Designing a minibinder against a YCII-related protein

The target was a YCII-related domain-containing protein from Acetobacteraceae, and the sequence used may represent just one domain of it. The binding site lay mostly along an exposed helical stretch, where alanines, prolines and leucines sat among a few charged residues, beside a methionine from a neighboring loop.

Target sequence: MPQYVVIAWDGTDAGAPARRLAARPAHLDNVAPMVEAGRLKIGGAIVDEAGGMIGSVCILDVASREELDHWLATDPYVTGKVWQKIEVHPMRIAVQARHG

Starting design, a helical minibinder of 70 residues: SFAEAVAEVDRLFELVQRTGDPEARLRAERALRGFYREQYEALRDSPDPEDREIAEAFRRVAEKYDGVPN

Folding the sequences together gives this model.
């Protein structure tokens, strides 16, 4: 299965943190099946120095780039205007923390 | 700060999903409901229409917990 890294950035306006907070429950509901299916390998927030969330990183196994694009376009962080700049790059996971 | 509030909400969602203790789950659900209702109330009457849209989204989140006993 192709692997992609998604690097997404929140808006920088004053309303951006509130939009993330409002969309977050739906976003978590949308990602949970992907995690259970083993398709979302890593998901996390990018944080600033104060610990505030300013973006996201996702590493995914999906069937195609087209499938990934569709999933992104329907994600509550996109439809709720949380993520305002999205980068997608093909990648290959080389090392995983399996032995601690 | 609002960033701290987001981190606390994350902790509460994790607790709701992960805990095997029904009382702990209920307490977390009540806290989420109260928090999202407070966010709704803070923005519901804002003169900025984008704020009012965000407020409605907060209200809908809180409504997911309307069936949770007080």
């Amino acid at each position: 299965m192709p692997q992609y890294v998604v690097i997404a950035w929140d808006g920088t306006d004053a309303g951006a943190p509130a939009r993330r907070l409002a969309a977050r429950p739906a976003h978590l509901d949308n990602v949970a099946p992907m995690v259970e299916a083993g398709r979302l390998k890593i998901g996390g927030a990018i944080v600033d120095e104060a610990g505030g969330m300013i973006g996201s990183v996702c590493i995914l196994d999906v069937a195609s780039r087209e499938e990934l694009d569709h999933w992104l376009a329907t994600d509550p962080y996109v439809t709720g205007k949380v993520w305002q700049k999205i980068e997608v790059h093909p990648m290959r996971i080389a090392v995983q923390a399996r032995h601690g | 700060s609002f960033a701290e509030a987001v981190a606390e909400v994350d902790r509460l969602f994790e607790l709701v999903q992960r805990t095997g203790d029904p009382e702990a789950r209920l307490r977390a659900e009540r806290a989420l409901r109260g928090f999202y209702r407070e966010q709704y109330e803070a923005l519901r009457d804002s003169p900025d229409p984008e704020d009012r849209e965000i407020a409605e989204a907060f209200r809908r989140v809180a409504e997911k917990y309307d069936g949770v006993p007080n």

At the start, the binder's F2, V9, F35, Y36 and F58 gathered around target L21. Binder F13 lay against target P25 and L28, and binder I54 against target A18 and R19. Salt bridges joined binder D10 to target R24 and binder K64 to target D29.

Each trial applied mutations to the running best binder and was judged against it. All structures and binding effects were computed, not measured.

Trial 1. F35K put lysine in place of a phenylalanine on the binder's second helix that had rested against target L21. Predicted binding was greatly improved, and the variant became the running best. K35 made no lasting contact with the target, but other binder residues gained packing: D10 with target M53, F13 with target R24, and I54 with target A22. Removing the ring may have let the rest of the binder settle closer.

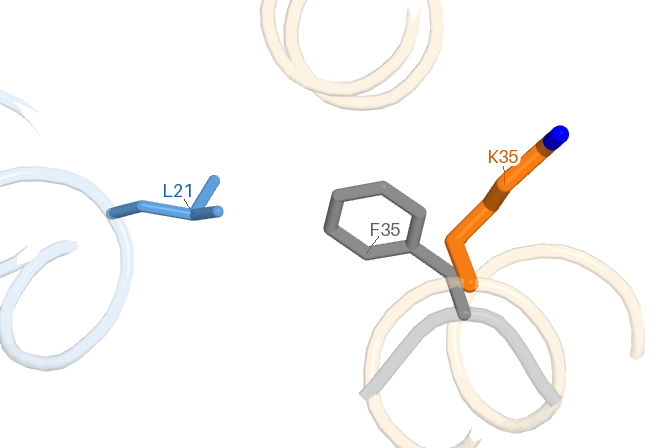
F35K is shown near target L21, with the old side chain in gray, the new one in orange and the target residue in blue. Each close-up shows one of several predicted models, with close polar atoms joined by dashes; only those that persist from model to model count as bonds in the text.

Trial 2. F13V+F58L exchanged two rings for smaller aliphatic side chains. F13 had covered target R24, P25 and L28, while F58 had covered target A18, L21 and A22. The modelled interaction got much weaker, and the pair was dropped. V13 reached only target L28, and L58 no longer met target A18. Thinner coverage of the target helix was a likely cause, though the loss could not be assigned to either mutation.

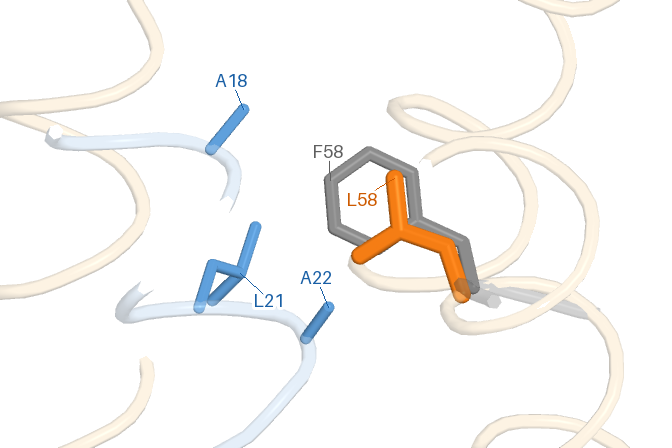
F58L is shown with target A18, L21 and A22.

Trial 3. V6F enlarged a valine on the first helix that had touched target L21. The calculation strongly disfavored it. F6 reached target R20, L21, R24 and M53, yet binder F2 lost target L21, and binder D10 and F13 gave up the packing they had gained earlier. The ring probably made room for itself at its neighbors' expense.

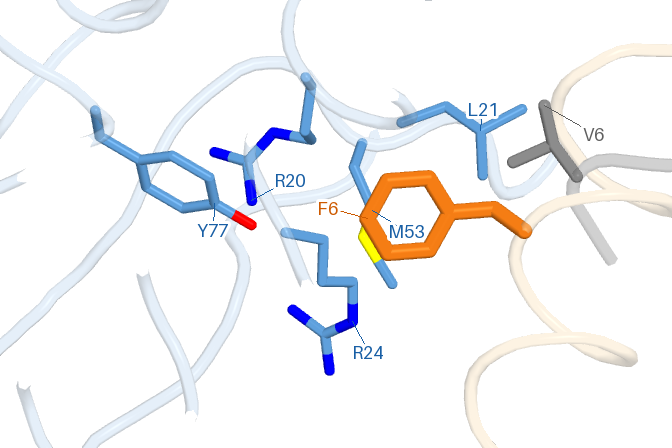
V6F is shown among target R20, L21, R24, M53 and Y77.

Trial 4. F2V+V6Y shrank the residue that had lain across target P17, A18 and L21, and put tyrosine where V6 had met target L21. Predicted affinity was lower, so the running best stood. V2 kept only target P17. Y6 packed against target R20, L21, R24 and M53 and hydrogen-bonded to target R24 and Y77, but binder D10, F13 and I54 all lost packing. The new bonds apparently did not make up for what the pair disturbed.

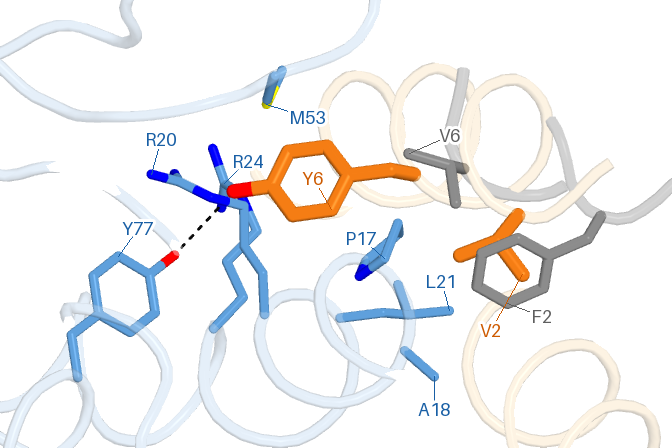
V6Y and F2V appear with target P17, A18, R20, L21, R24, M53 and Y77.

Trial 5. F2Y added a hydroxyl to the ring that had touched target P17, A18 and L21. The variant was expected to be a weaker binder and was set aside. Y2 kept the same partners, while binder I54 lost target A22 and binder V6 and Q39 gained some packing. These contacts did not clearly explain the result, although a polar group may have been costly beside such a nonpolar patch.

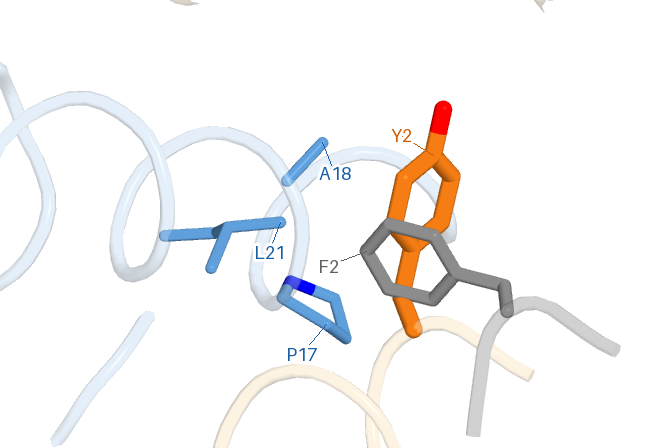
F2Y is shown against target P17, A18 and L21.

Trial 6. F2Y+Y36F added that same hydroxyl beside target P17, A18 and L21, and removed one from the second helix. Y36 had packed against target L21 and P25 and hydrogen-bonded to the L21 backbone. Predicted binding was sharply reduced. The binder could not be placed reliably, so there were no new contacts to read. Since F2Y alone had cost less, Y36F probably added to the damage, plausibly because a phenylalanine side chain cannot make that hydrogen bond.

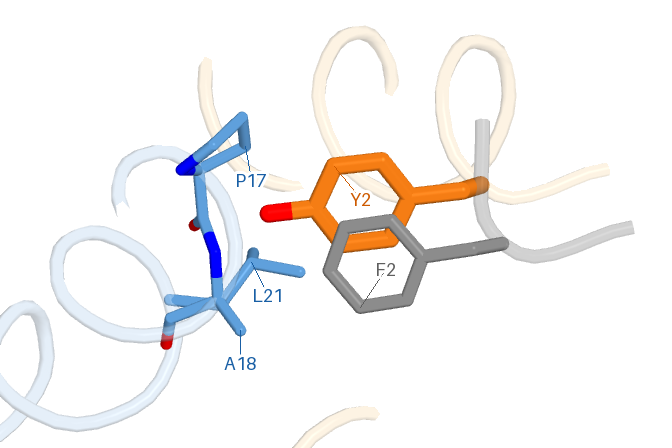
The F2Y mutation of this pair appears with target P17, A18 and L21.

Trial 7. V6A+F13W trimmed the valine next to target L21 and enlarged the ring that had spanned target R24, P25 and L28. The modelled interaction got stronger, and both mutations joined F35K in the running best. A6 only grazed target L21 and M53, while W13 packed against target L28 and A32 and hydrogen-bonded to target D29. Binder A5 picked up target L21, and binder V9 moved from there to target R24 and P25. Less bulk at one position and more at the other may have seated the first helix better, but neither mutation was tested alone.

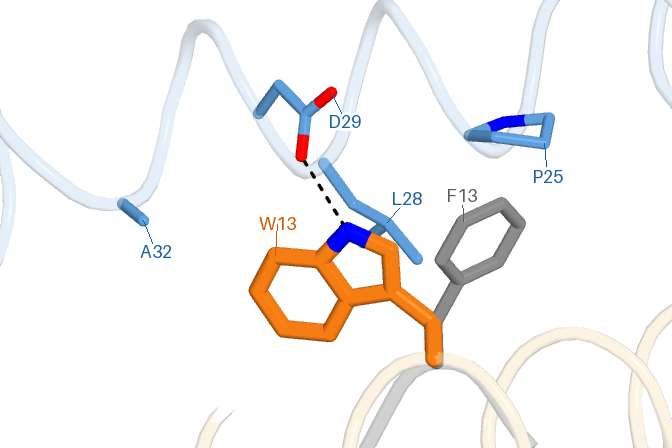
F13W is shown with target P25, L28, D29 and A32, with the old binder laid onto the new pose.

Trial 8. F2V+D10S shortened two side chains on the binder's first helix. F2 had contacted target P17, A18 and L21, and D10 had formed the salt bridge with target R24. This pair was heavily disfavored by the calculation, and no dependable bound arrangement emerged. Giving up a nonpolar contact and a charge pair together probably removed too much, though their separate costs remained unknown.

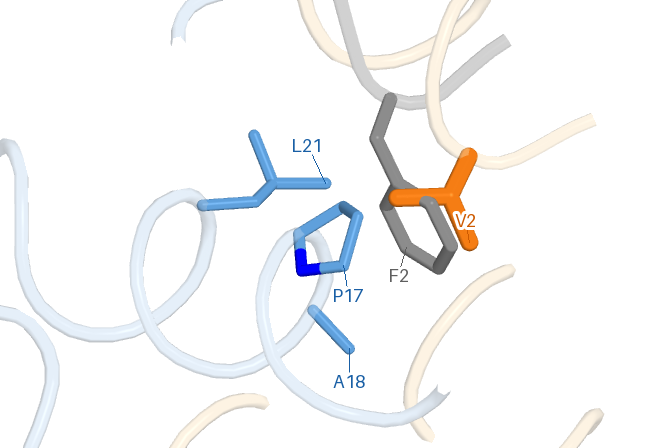
F2V is shown beside target P17, A18 and L21.

Trial 9. F58Y added a hydroxyl to the third-helix ring that had sat on target A18, L21 and A22. Predicted affinity was higher, and the mutation was carried forward. Y58 preserved that packing and added a hydrogen bond to the backbone of target A18, the likely source of the gain. Even a nonpolar residue such as alanine can offer a polar partner through its backbone.

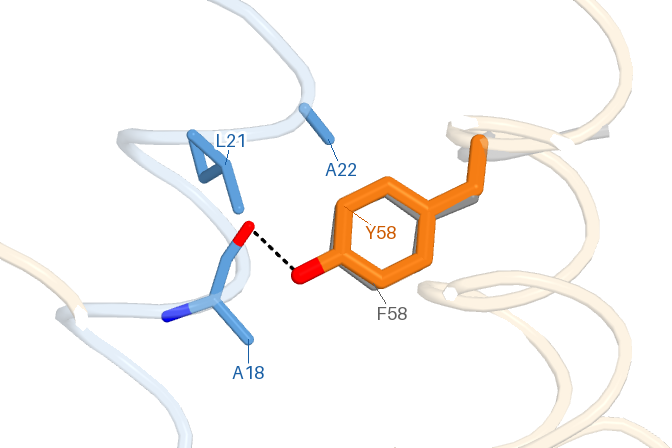
F58Y appears with target A18, L21 and A22.

Trial 10. Y58W put a larger ring in place of the tyrosine that had covered target A18, L21 and A22 and bonded to the A18 backbone. Predicted binding was essentially unchanged, and the running best kept Y58. The binder shifted, leaving W58 against target L21 alone and breaking binder Y36's bond to the target backbone. Meanwhile, binder Q17 hydrogen-bonded to target D29 and the L28 backbone, and binder R25 formed a salt bridge with target D29. Gains and losses seemed to cancel.

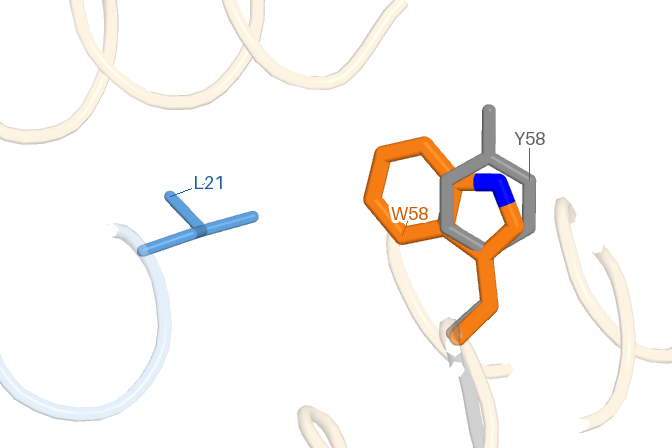
Y58W is shown by target L21, with the old binder superimposed on the new pose.

Trial 11. Y36H substituted a smaller, more polar ring for the tyrosine that had touched target L21 and P25 and bonded to the L21 backbone. The result was expected to be a far weaker binder, and its position on the target was uncertain. Histidine can form hydrogen bonds, but it may have been too short to make this one. Together with Y36F, this suggested that both tyrosine's reach and its hydroxyl mattered.

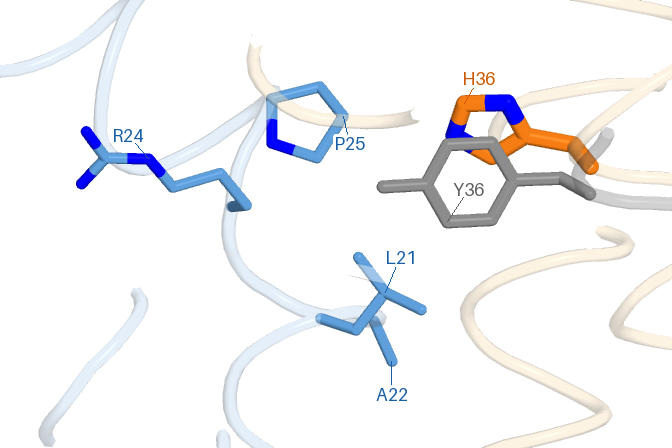
Y36H is shown with target L21, A22, R24 and P25, with the variant laid onto the earlier design's pose.

Trial 12. I54L moved the branch point of a third-helix side chain that had nestled against target G15, A18 and R19. Predicted affinity was much lower, and isoleucine stayed. In a shifted pose, L54 met target A73 and V78 instead, while binder V9 lost target R24 and binder Y58 lost its packing with target A18. The two amino acids are isomers, so the original fit probably depended on shape as well as hydrophobicity.

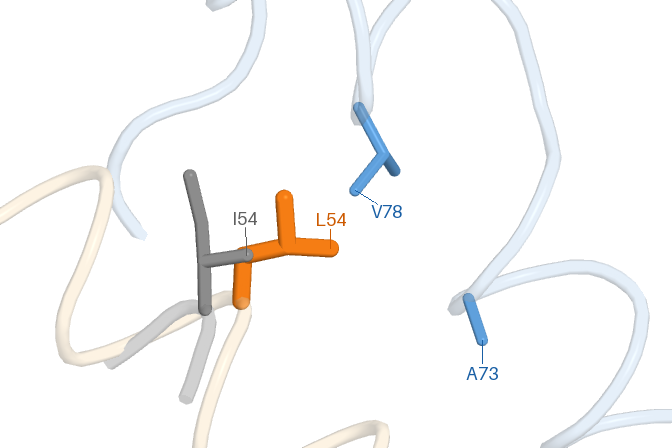
I54L appears with target A73 and V78, with the old binder laid onto the new pose.

Trial 13. Q39N removed one methylene from a second-helix glutamine that had leaned on target L21. The modelled interaction became far weaker, with no trustworthy placement of the binder. Asparagine retained the amide, so glutamine's extra length may have been needed to reach L21, although no contacts were available to confirm this.

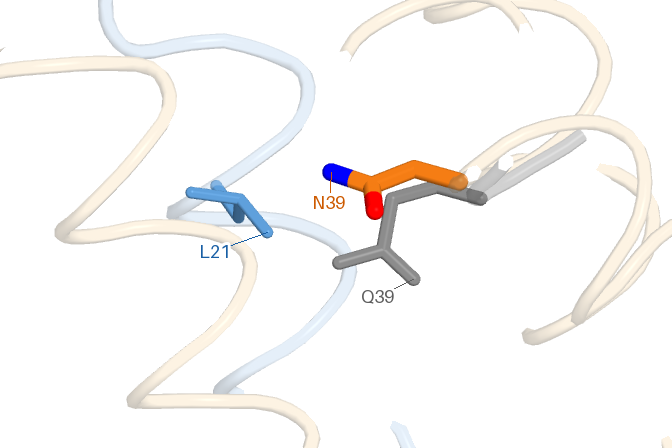
Q39N is shown near target L21, with the variant superimposed on the earlier design's pose.

Trial 14. W13L+I54V reduced side chains at opposite ends of the site. W13 had touched target P25, L28 and A32 and bonded to target D29, while I54 had met target G15, A18 and R19. The calculation disfavored the pair by a wide margin. L13 packed against target R24, P25 and L28 but lacked the A32 contact and the hydrogen bond, and V54 retained only target A18. Either loss, or both, could have been responsible.

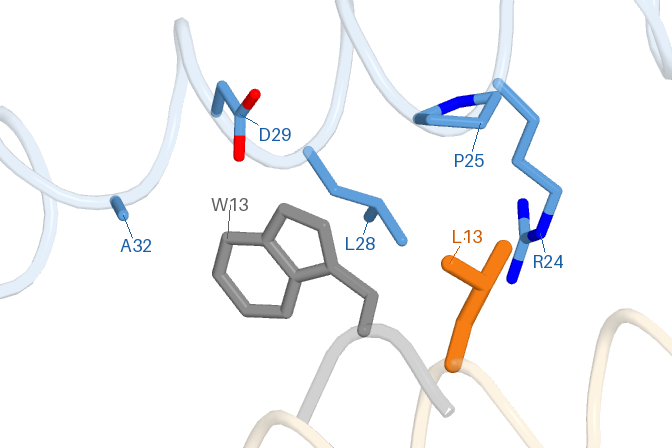
W13L is shown with target R24, P25, L28, D29 and A32.

Trial 15. F2E placed a negative charge where the phenylalanine had covered target P17, A18 and L21. Predicted binding was greatly reduced, and the calculation could not settle on a pose. A carboxylate is costly to pull out of water, and these nonpolar side chains probably offered it little in return.

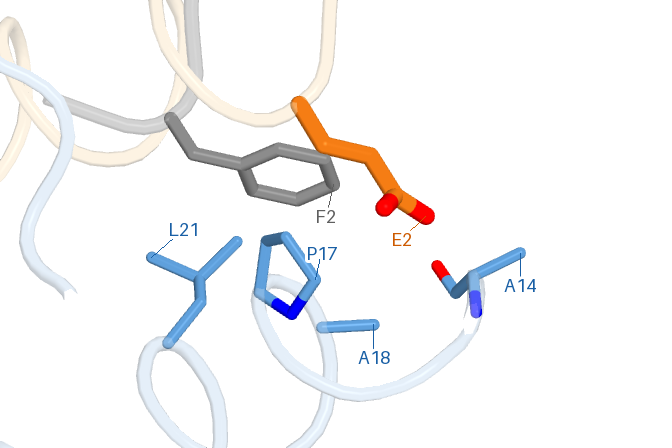
F2E appears with target A14, P17, A18 and L21.

Trial 16. A3V enlarged a first-helix alanine that had only brushed target G51. Predicted affinity stayed about level, and the mutation was not kept. V3 skimmed target G51 and G52, and binder V61 gained contact with target P25. Position 3 seemed too peripheral for a little extra bulk to matter.

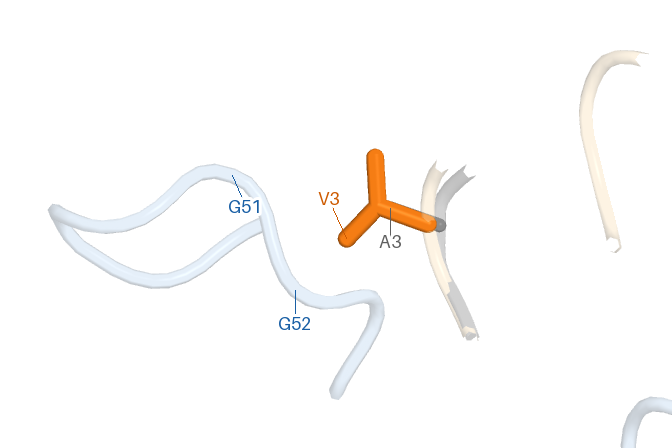
A3V is shown beside target G51 and G52.

Trial 17. F2Y was applied to a running best that now included V6A+F13W+F58Y, with F2 still lying on target P17, A18 and L21. The variant was expected to be a much weaker binder and was discarded. Y2 kept target P17 and L21, reached target G52 and M53, and hydrogen-bonded to the M53 backbone. However, it left target A18, and binder A5 lost target L21. The hydroxyl may have drawn the ring toward the loop at the cost of more useful packing on the helix.

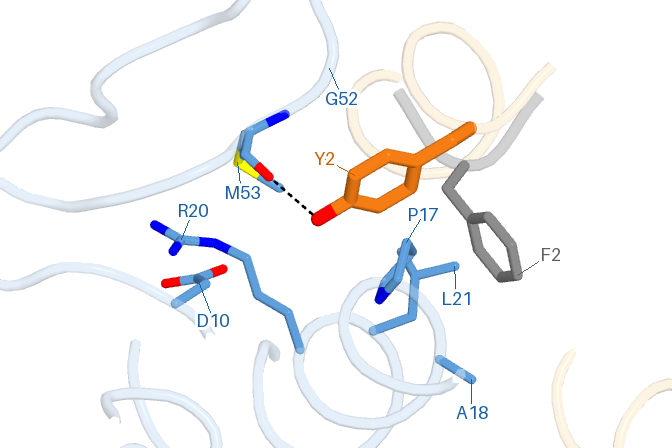
F2Y is shown with the target's D10, P17, A18, R20, L21, G52 and M53.

The best design overall came from trial 9 and carried V6A+F13W+F35K+F58Y. Its predicted binding was greatly improved over the start, and its interface was modelled with confidence.

Final sequence: SFAEAAAEVDRLWELVQRTGDPEARLRAERALRGKYREQYEALRDSPDPEDREIAEAYRRVAEKYDGVPN

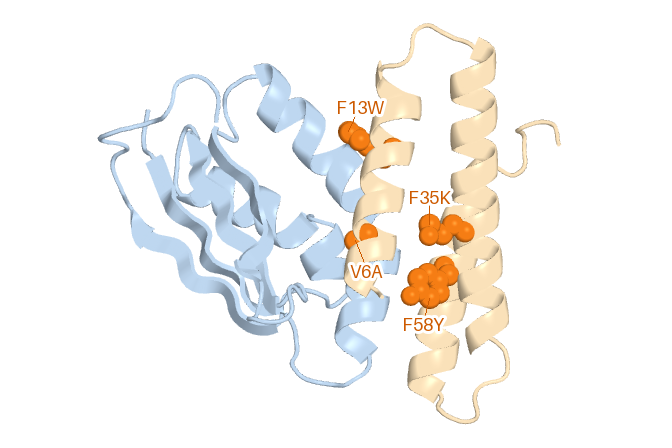
The whole final complex is shown with the target in pale blue, the binder in pale orange and the side chains that differ from the start as orange spheres.

The predictions favored a binder that surrounded target L21, here with F2, A5, Y36, Q39 and Y58. Phenylalanine suited binder position 2, over the nonpolar patch at target P17 and A18, and glutamine was preferred to asparagine at 39. Tyrosines at 36 and 58 combined packing with hydrogen bonds to the target backbone, although tryptophan at 58 did about as well in a shifted pose. At 35, lysine was much preferred to another ring against L21.

Toward the ends of the site, the calculation favored isoleucine at binder position 54, against target G15, A18 and R19, and tryptophan at 13, against target L28, D29 and A32, in combination with a small alanine at 6. Binder D10 and K64 formed salt bridges with target R24 and D29 in the final design, though neither was tested alone. The predictions argued against a hydroxyl or negative charge at binder position 2, a bulky ring at 6, shorter side chains at 36 and 39, and leucine at 54. Pairs that shrank position 2 or 13 were also disfavored, as were variants that gained new contacts while sacrificing too much of the packing along the target helix.